The target is an ester cyclase from Alphaproteobacteria.

Target sequence: MASFHDIATRWLDLWNGDTTALDAIVAESVITHAVLIGQVTEEPMIGRDALGSWIAQMQAAMPALRFSVEVGPLIDGDLIALRWRVQGEHGAARVSFTGTDMLRVAGERIVEYWVNSDTSLMMAQMQAASPPS

Starting minibinder sequence: MSKIEEIKEFLEEQSKKAKELKEKAKKGEATEKELKLLRYYNQHANLFMFAQIAIRVLENGDLSDEERDKIMKEIDKMYDELKEILENYIKKNQ

All structures and outcomes here come from computed predictions, not measurements.

## Step 1: Leu47His/Phe50Pro

Both edits fall in binder helix 2. Leu47 only grazes the target, while Phe50 rests against target Val71, Leu74, Ala81, Leu82, Arg83, Thr100 and Met102. Once Leu47His/Phe50Pro is introduced, the predicted interaction weakens sharply, and the edits are dropped. No reliable complex emerges. Proline removes the ring and probably distorts the helix, though His47 may also contribute.

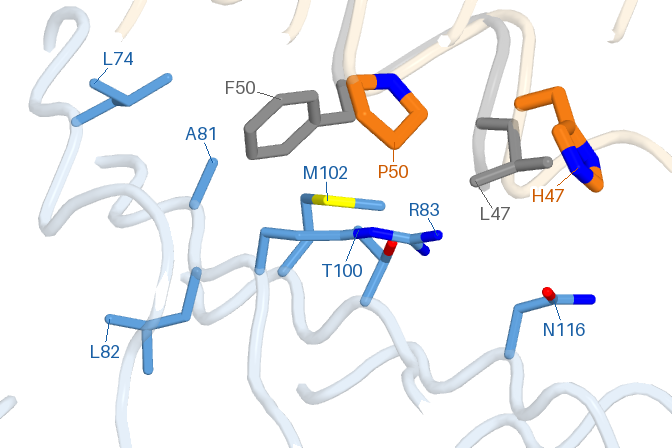
Leu47His/Phe50Pro overlaid on the earlier pose near target Ala81, Arg83 and Met102, with old side chains gray, new ones orange and target residues blue. In every panel, a dashed line is a polar contact in that particular model; the discussion ignores those that don't recur across predictions.

## Step 2: Leu47Met/Met49Asp

Binder Leu47 lies at the fringe of the interface, and Met49 touches target Leu79 and Met102. Swapping in Leu47Met/Met49Asp is predicted to leave a weaker binder, so the starting sequence remains the working design. Met47 finds no lasting partner, Asp49 only brushes Met102, and binder Asn46 loses its hydrogen bond to the target Val115 backbone. A carboxylate probably suits this nonpolar patch poorly, but the two edits cannot be separated.

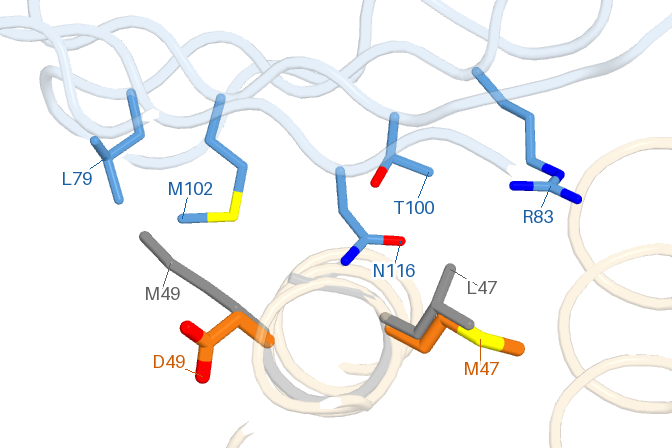
Leu47Met/Met49Asp beside target Leu79, Arg83 and Met102.

## Step 3: Phe50Tyr/Arg56Leu

Binder Phe50 sits against the target's strands, and Arg56 forms a salt bridge with target Asp76. If Phe50Tyr/Arg56Leu is applied, predicted binding falls steeply, and neither edit is kept. The binder can no longer be placed with confidence. Burying a hydroxyl, removing the salt bridge, or both could be responsible.

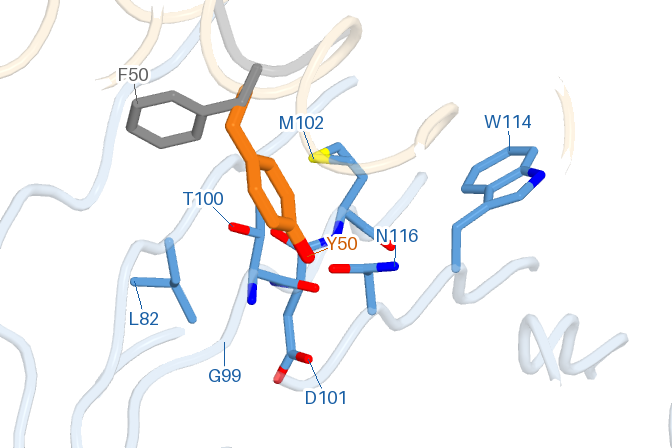
Phe50Tyr overlaid on the earlier pose near target Thr100, Met102 and Trp114.

## Step 4: Asp76Ser

The binder's own Asp76, in helix 3, has no stable contact with the target. Asp76Ser renders the modelled binder stickier and joins the working design. Ser76 makes no contact either, and the only new proximity, binder Glu74 to target Glu70, pairs like charges. The contacts do not explain the gain.

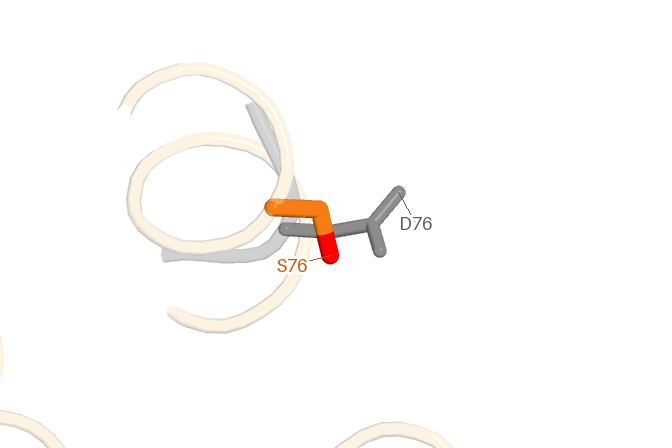
Asp76Ser, with no target residue near enough to draw.

## Step 5: Glu74Phe

Binder Glu74, in helix 3, leans on target Val71 and Arg83 and forms a salt bridge with the arginine. Once Glu74Phe is introduced, the computed interaction weakens, so glutamate stays. The ring touches both residues, but binder Met78 loses contact with Arg83. Nonpolar packing apparently cannot replace the charge pair.

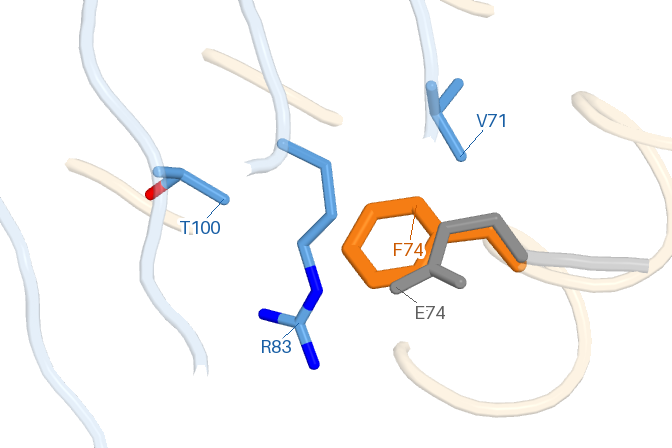
Glu74Phe beside target Val71, Arg83 and Thr100.

## Step 6: Val57Ala

In the working design, Val57 of helix 2 touches target Leu74. Swapping in Val57Ala gives a much weaker predicted binder, and the edit is discarded. Alanine falls short of the target, and new contacts from binder Leu47 to target Asn116 and binder Ile53 to target Met102 do not compensate. Valine's branched side chain probably helps shield Leu74 from water.

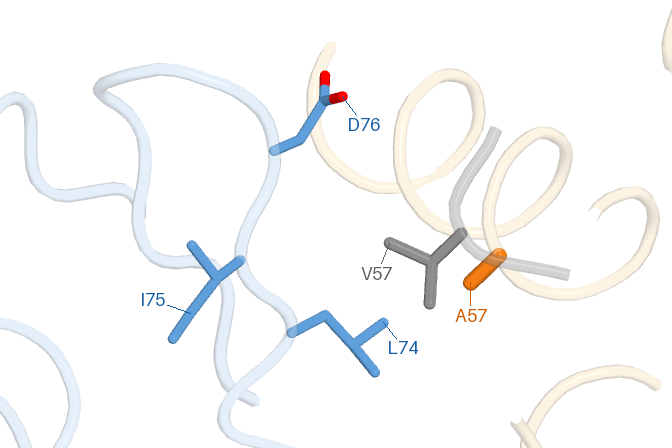
Val57Ala near target Leu74, Ile75 and Asp76.

## Step 7: Glu74Asp

This edit shortens the binder side chain paired with target Arg83 by one methylene while preserving its charge. If Glu74Asp is applied, predicted binding drops a long way, and the working design stands. Asp74 touches only target Val71, and binder Val57 parts from target Leu74. The charge seems useful only when it can reach the arginine.

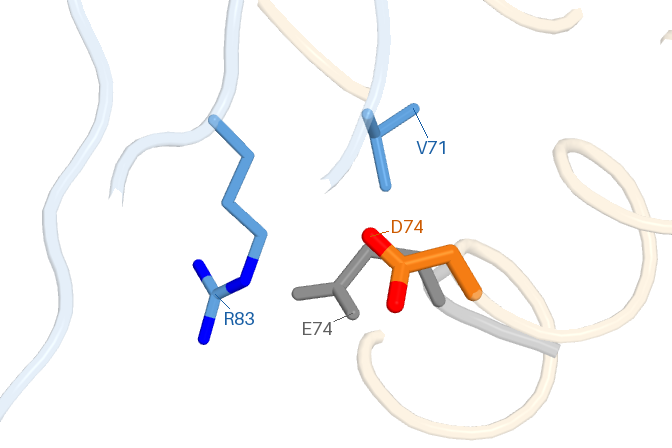
Glu74Asp with target Val71 and Arg83.

## Step 8: Glu74Val

A small branched residue now replaces binder Glu74 against target Val71 and Arg83. Glu74Val renders the binder less sticky in the prediction and is set aside. Like phenylalanine, valine keeps both packing contacts without the salt bridge. This may explain why both cost less than aspartate, which loses Arg83 altogether.

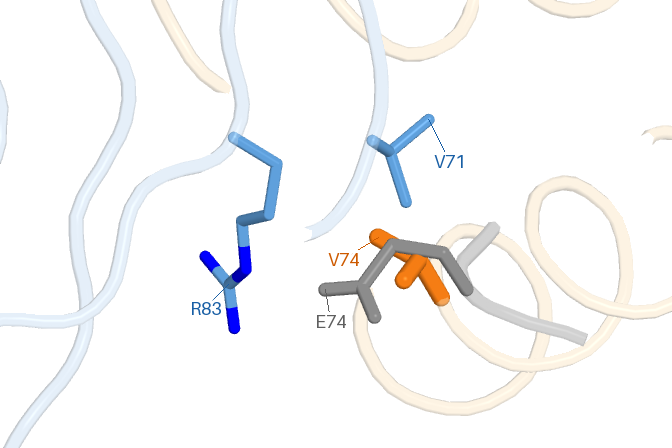
Glu74Val with target Val71 and Arg83.

## Step 9: Asn42Leu/Ile53Tyr

In binder helix 2, Asn42 skims target Glu42, while Ile53 nestles among target Asp76, Leu79 and Ala81. Once Asn42Leu/Ile53Tyr is introduced, the modelled interaction weakens greatly, and the pair is dropped. No dependable binding arrangement is found. Tyrosine may be too bulky for this site, although an effect of Leu42 cannot be excluded.

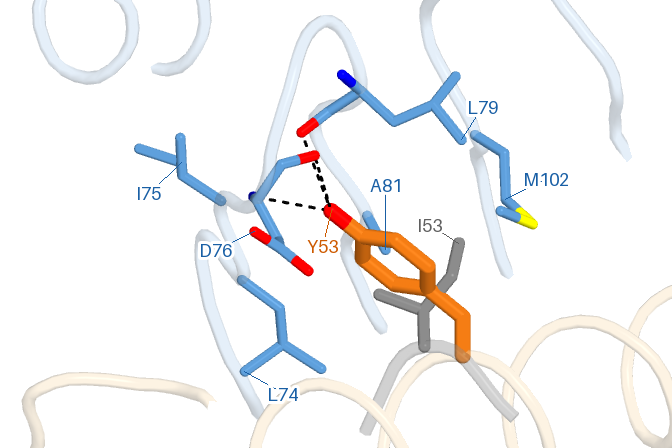
Ile53Tyr among target Asp76, Leu79 and Ala81.

## Step 10: Phe50Glu/Glu74Arg

Binder Phe50 and Glu74 both touch target Val71 and Arg83. Swapping in Phe50Glu/Glu74Arg is expected to leave a far weaker binder, so neither edit advances. The binder's placement becomes uncertain. Either edit could plausibly do harm, since one puts a charge on a largely nonpolar surface and the other sets a positive charge against Arg83.

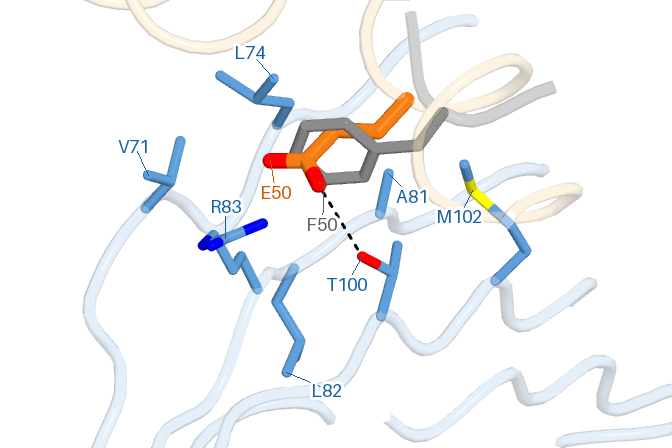
Phe50Glu among target Leu74, Ala81, Arg83 and Met102.

## Step 11: Asn46Tyr/Val57Tyr

Binder Asn46 touches target Met102 and Asn116 and hydrogen-bonds to the Val115 backbone, while binder Val57 meets target Leu74. If Asn46Tyr/Val57Tyr is applied, computed binding goes down sharply, and the edits are rejected. There is no trustworthy complex to inspect, but one or both large rings may keep helix 2 from seating.

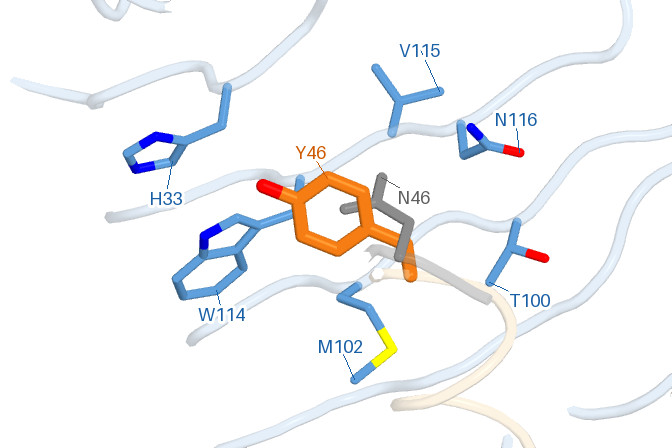
Asn46Tyr near target His33, Trp114, Val115 and Asn116.

## Step 12: Phe50His

Here binder Phe50, which spans the target surface from Leu74 to Met102, changes alone. Phe50His renders the modelled binder far less sticky, and phenylalanine is retained. No convincing placement survives. Histidine is aromatic but smaller and more polar, which suggests that the site needs a full hydrophobic ring, a reading consistent with the proline, tyrosine and glutamate variants.

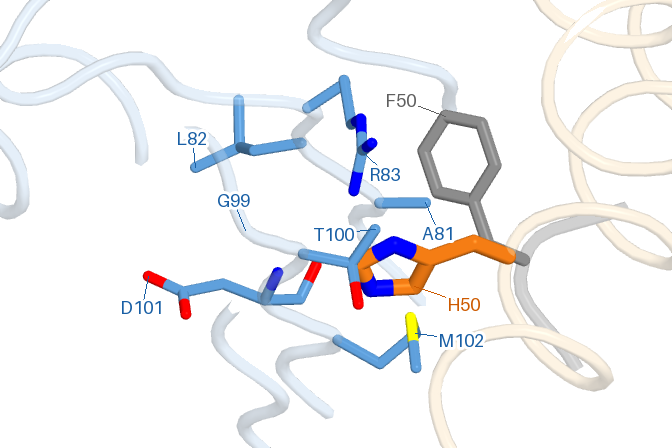
Phe50His overlaid on the earlier pose near target Ala81, Arg83 and Met102.

## Step 13: Ile53Glu

Binder Ile53 contacts target Leu79 and Ala81 as well as the acidic Asp76. Once Ile53Glu is introduced, the predicted interaction weakens severely, so isoleucine stays. Glu53 loses Leu79, picks up target Met102 and brings its charge close to Asp76. The binder shifts, gaining a salt bridge from its Lys22 to target Glu42 but pulling its Phe50 off Ala81. Repulsion and poorer hydrophobic packing are the likely causes.

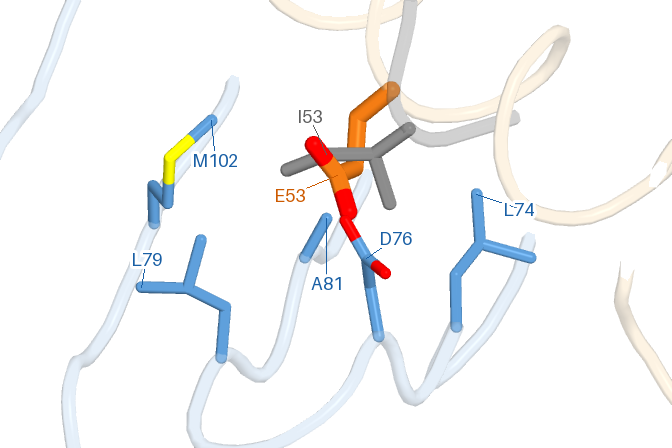
Ile53Glu beside target Asp76, Leu79, Ala81 and Met102.

## Step 14: Asn42Gly/Met49Leu

Binder Asn42 hardly reaches target Glu42, whereas binder Met49 lies across target Leu79 and Met102. Swapping in Asn42Gly/Met49Leu leaves a weaker predicted binder, and the pair is not kept. Gly42 has no stable partner, and Leu49 retains only Met102. Leucine may lack methionine's reach, and glycine may also loosen the helix.

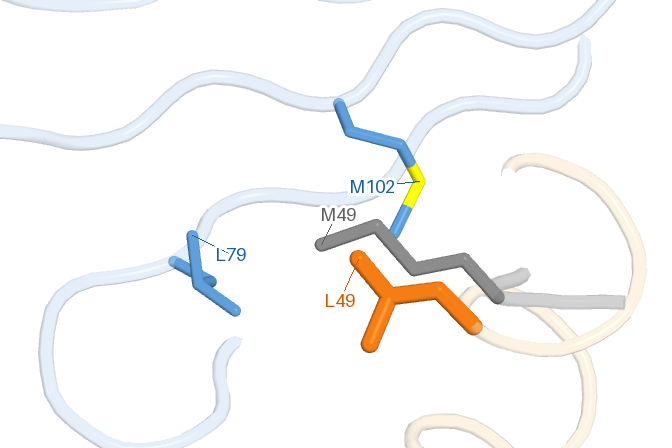
Met49Leu with target Leu79 and Met102.

## Step 15: Leu47Ser/Gln52Glu

Binder Leu47 brushes target Arg83 and Thr100, and Gln52, also in helix 2, makes no lasting contact. If Leu47Ser/Gln52Glu is applied, predicted binding goes up, and both edits enter the working design. Ser47 hydrogen-bonds to target Asn116, while Glu52 remains unengaged. Binder Asn46 trades packing against Asn116 for a hydrogen bond to the target His33 backbone. Binder Ile53 gains target Met102, and binder Phe50 loses Arg83. The added hydrogen bonds plausibly help, but neither edit is tested alone.

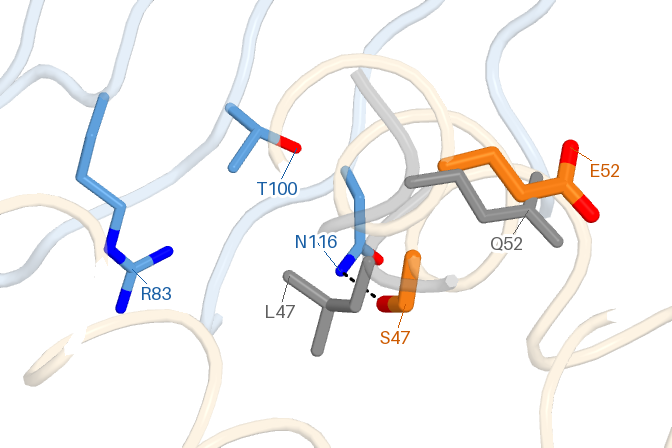
Leu47Ser/Gln52Glu with target Arg83, Thr100 and Asn116.

## Step 16: Lys36Ile/Tyr41Ser

Neither Lys36 nor Tyr41, both in binder helix 2, consistently touches the target. Lys36Ile/Tyr41Ser renders the binder stickier in the prediction, and the pair is carried forward. The new residues also stay off the interface, yet binder Phe50 and Met78 both gain contact with target Arg83. A subtle adjustment of the helices is possible, but no direct contact accounts for the result.

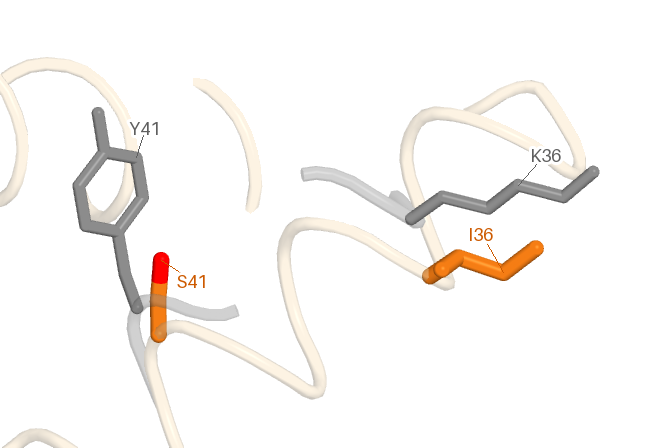
Lys36Ile/Tyr41Ser, with no target residue near enough to draw.

## The resulting design

The best design combines Lys36Ile/Tyr41Ser/Leu47Ser/Gln52Glu/Asp76Ser. It is predicted to bind far better than the starting design, and its interface is modelled with confidence.

Final sequence: MSKIEEIKEFLEEQSKKAKELKEKAKKGEATEKELILLRYSNQHANSFMFAEIAIRVLENGDLSDEERDKIMKEISKMYDELKEILENYIKKNQ

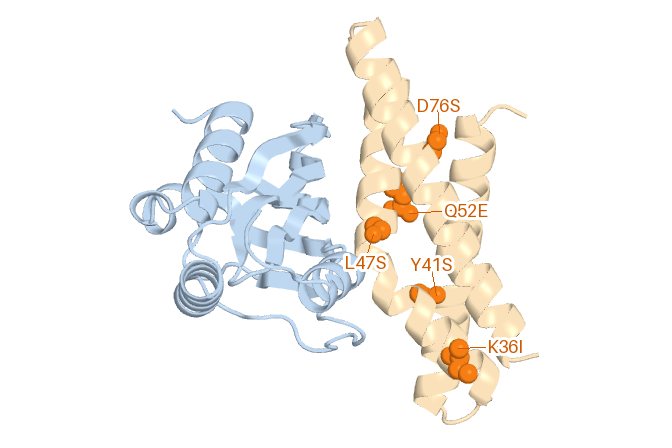
The final complex, with the target pale blue, the binder pale orange and the side chains that differ from the start as orange spheres.

The predictions favor a hydrophobic stripe along binder helix 2, laid against the target's strands. Phe50 forms its center, touching target Leu74, Ala81, Leu82, Arg83, Thr100 and Met102. Around it, the binder does best with a long, flexible Met49 and a branched Ile53 against target Leu79 and Met102, and with Val57 covering target Leu74.

At the edges, the favored side chains are polar. Compact binder residues Asn46 and Ser47, with the backbone of Gln43, hydrogen-bond to target His33, Val115 and Asn116. Binder Arg56 pairs with target Asp76, and binder position 74 needs glutamate's length and charge to pair with target Arg83.

The predictions disfavor polar residues or proline at binder position 50, an acid at 53 and a shorter side chain at 57. Paired edits also caution, less conclusively, against aspartate or leucine at 49 and tyrosine at 46, 53 or 57. Every predicted gain leaves the hydrophobic stripe and both salt bridges intact and changes residues at the rim of the interface or outside it.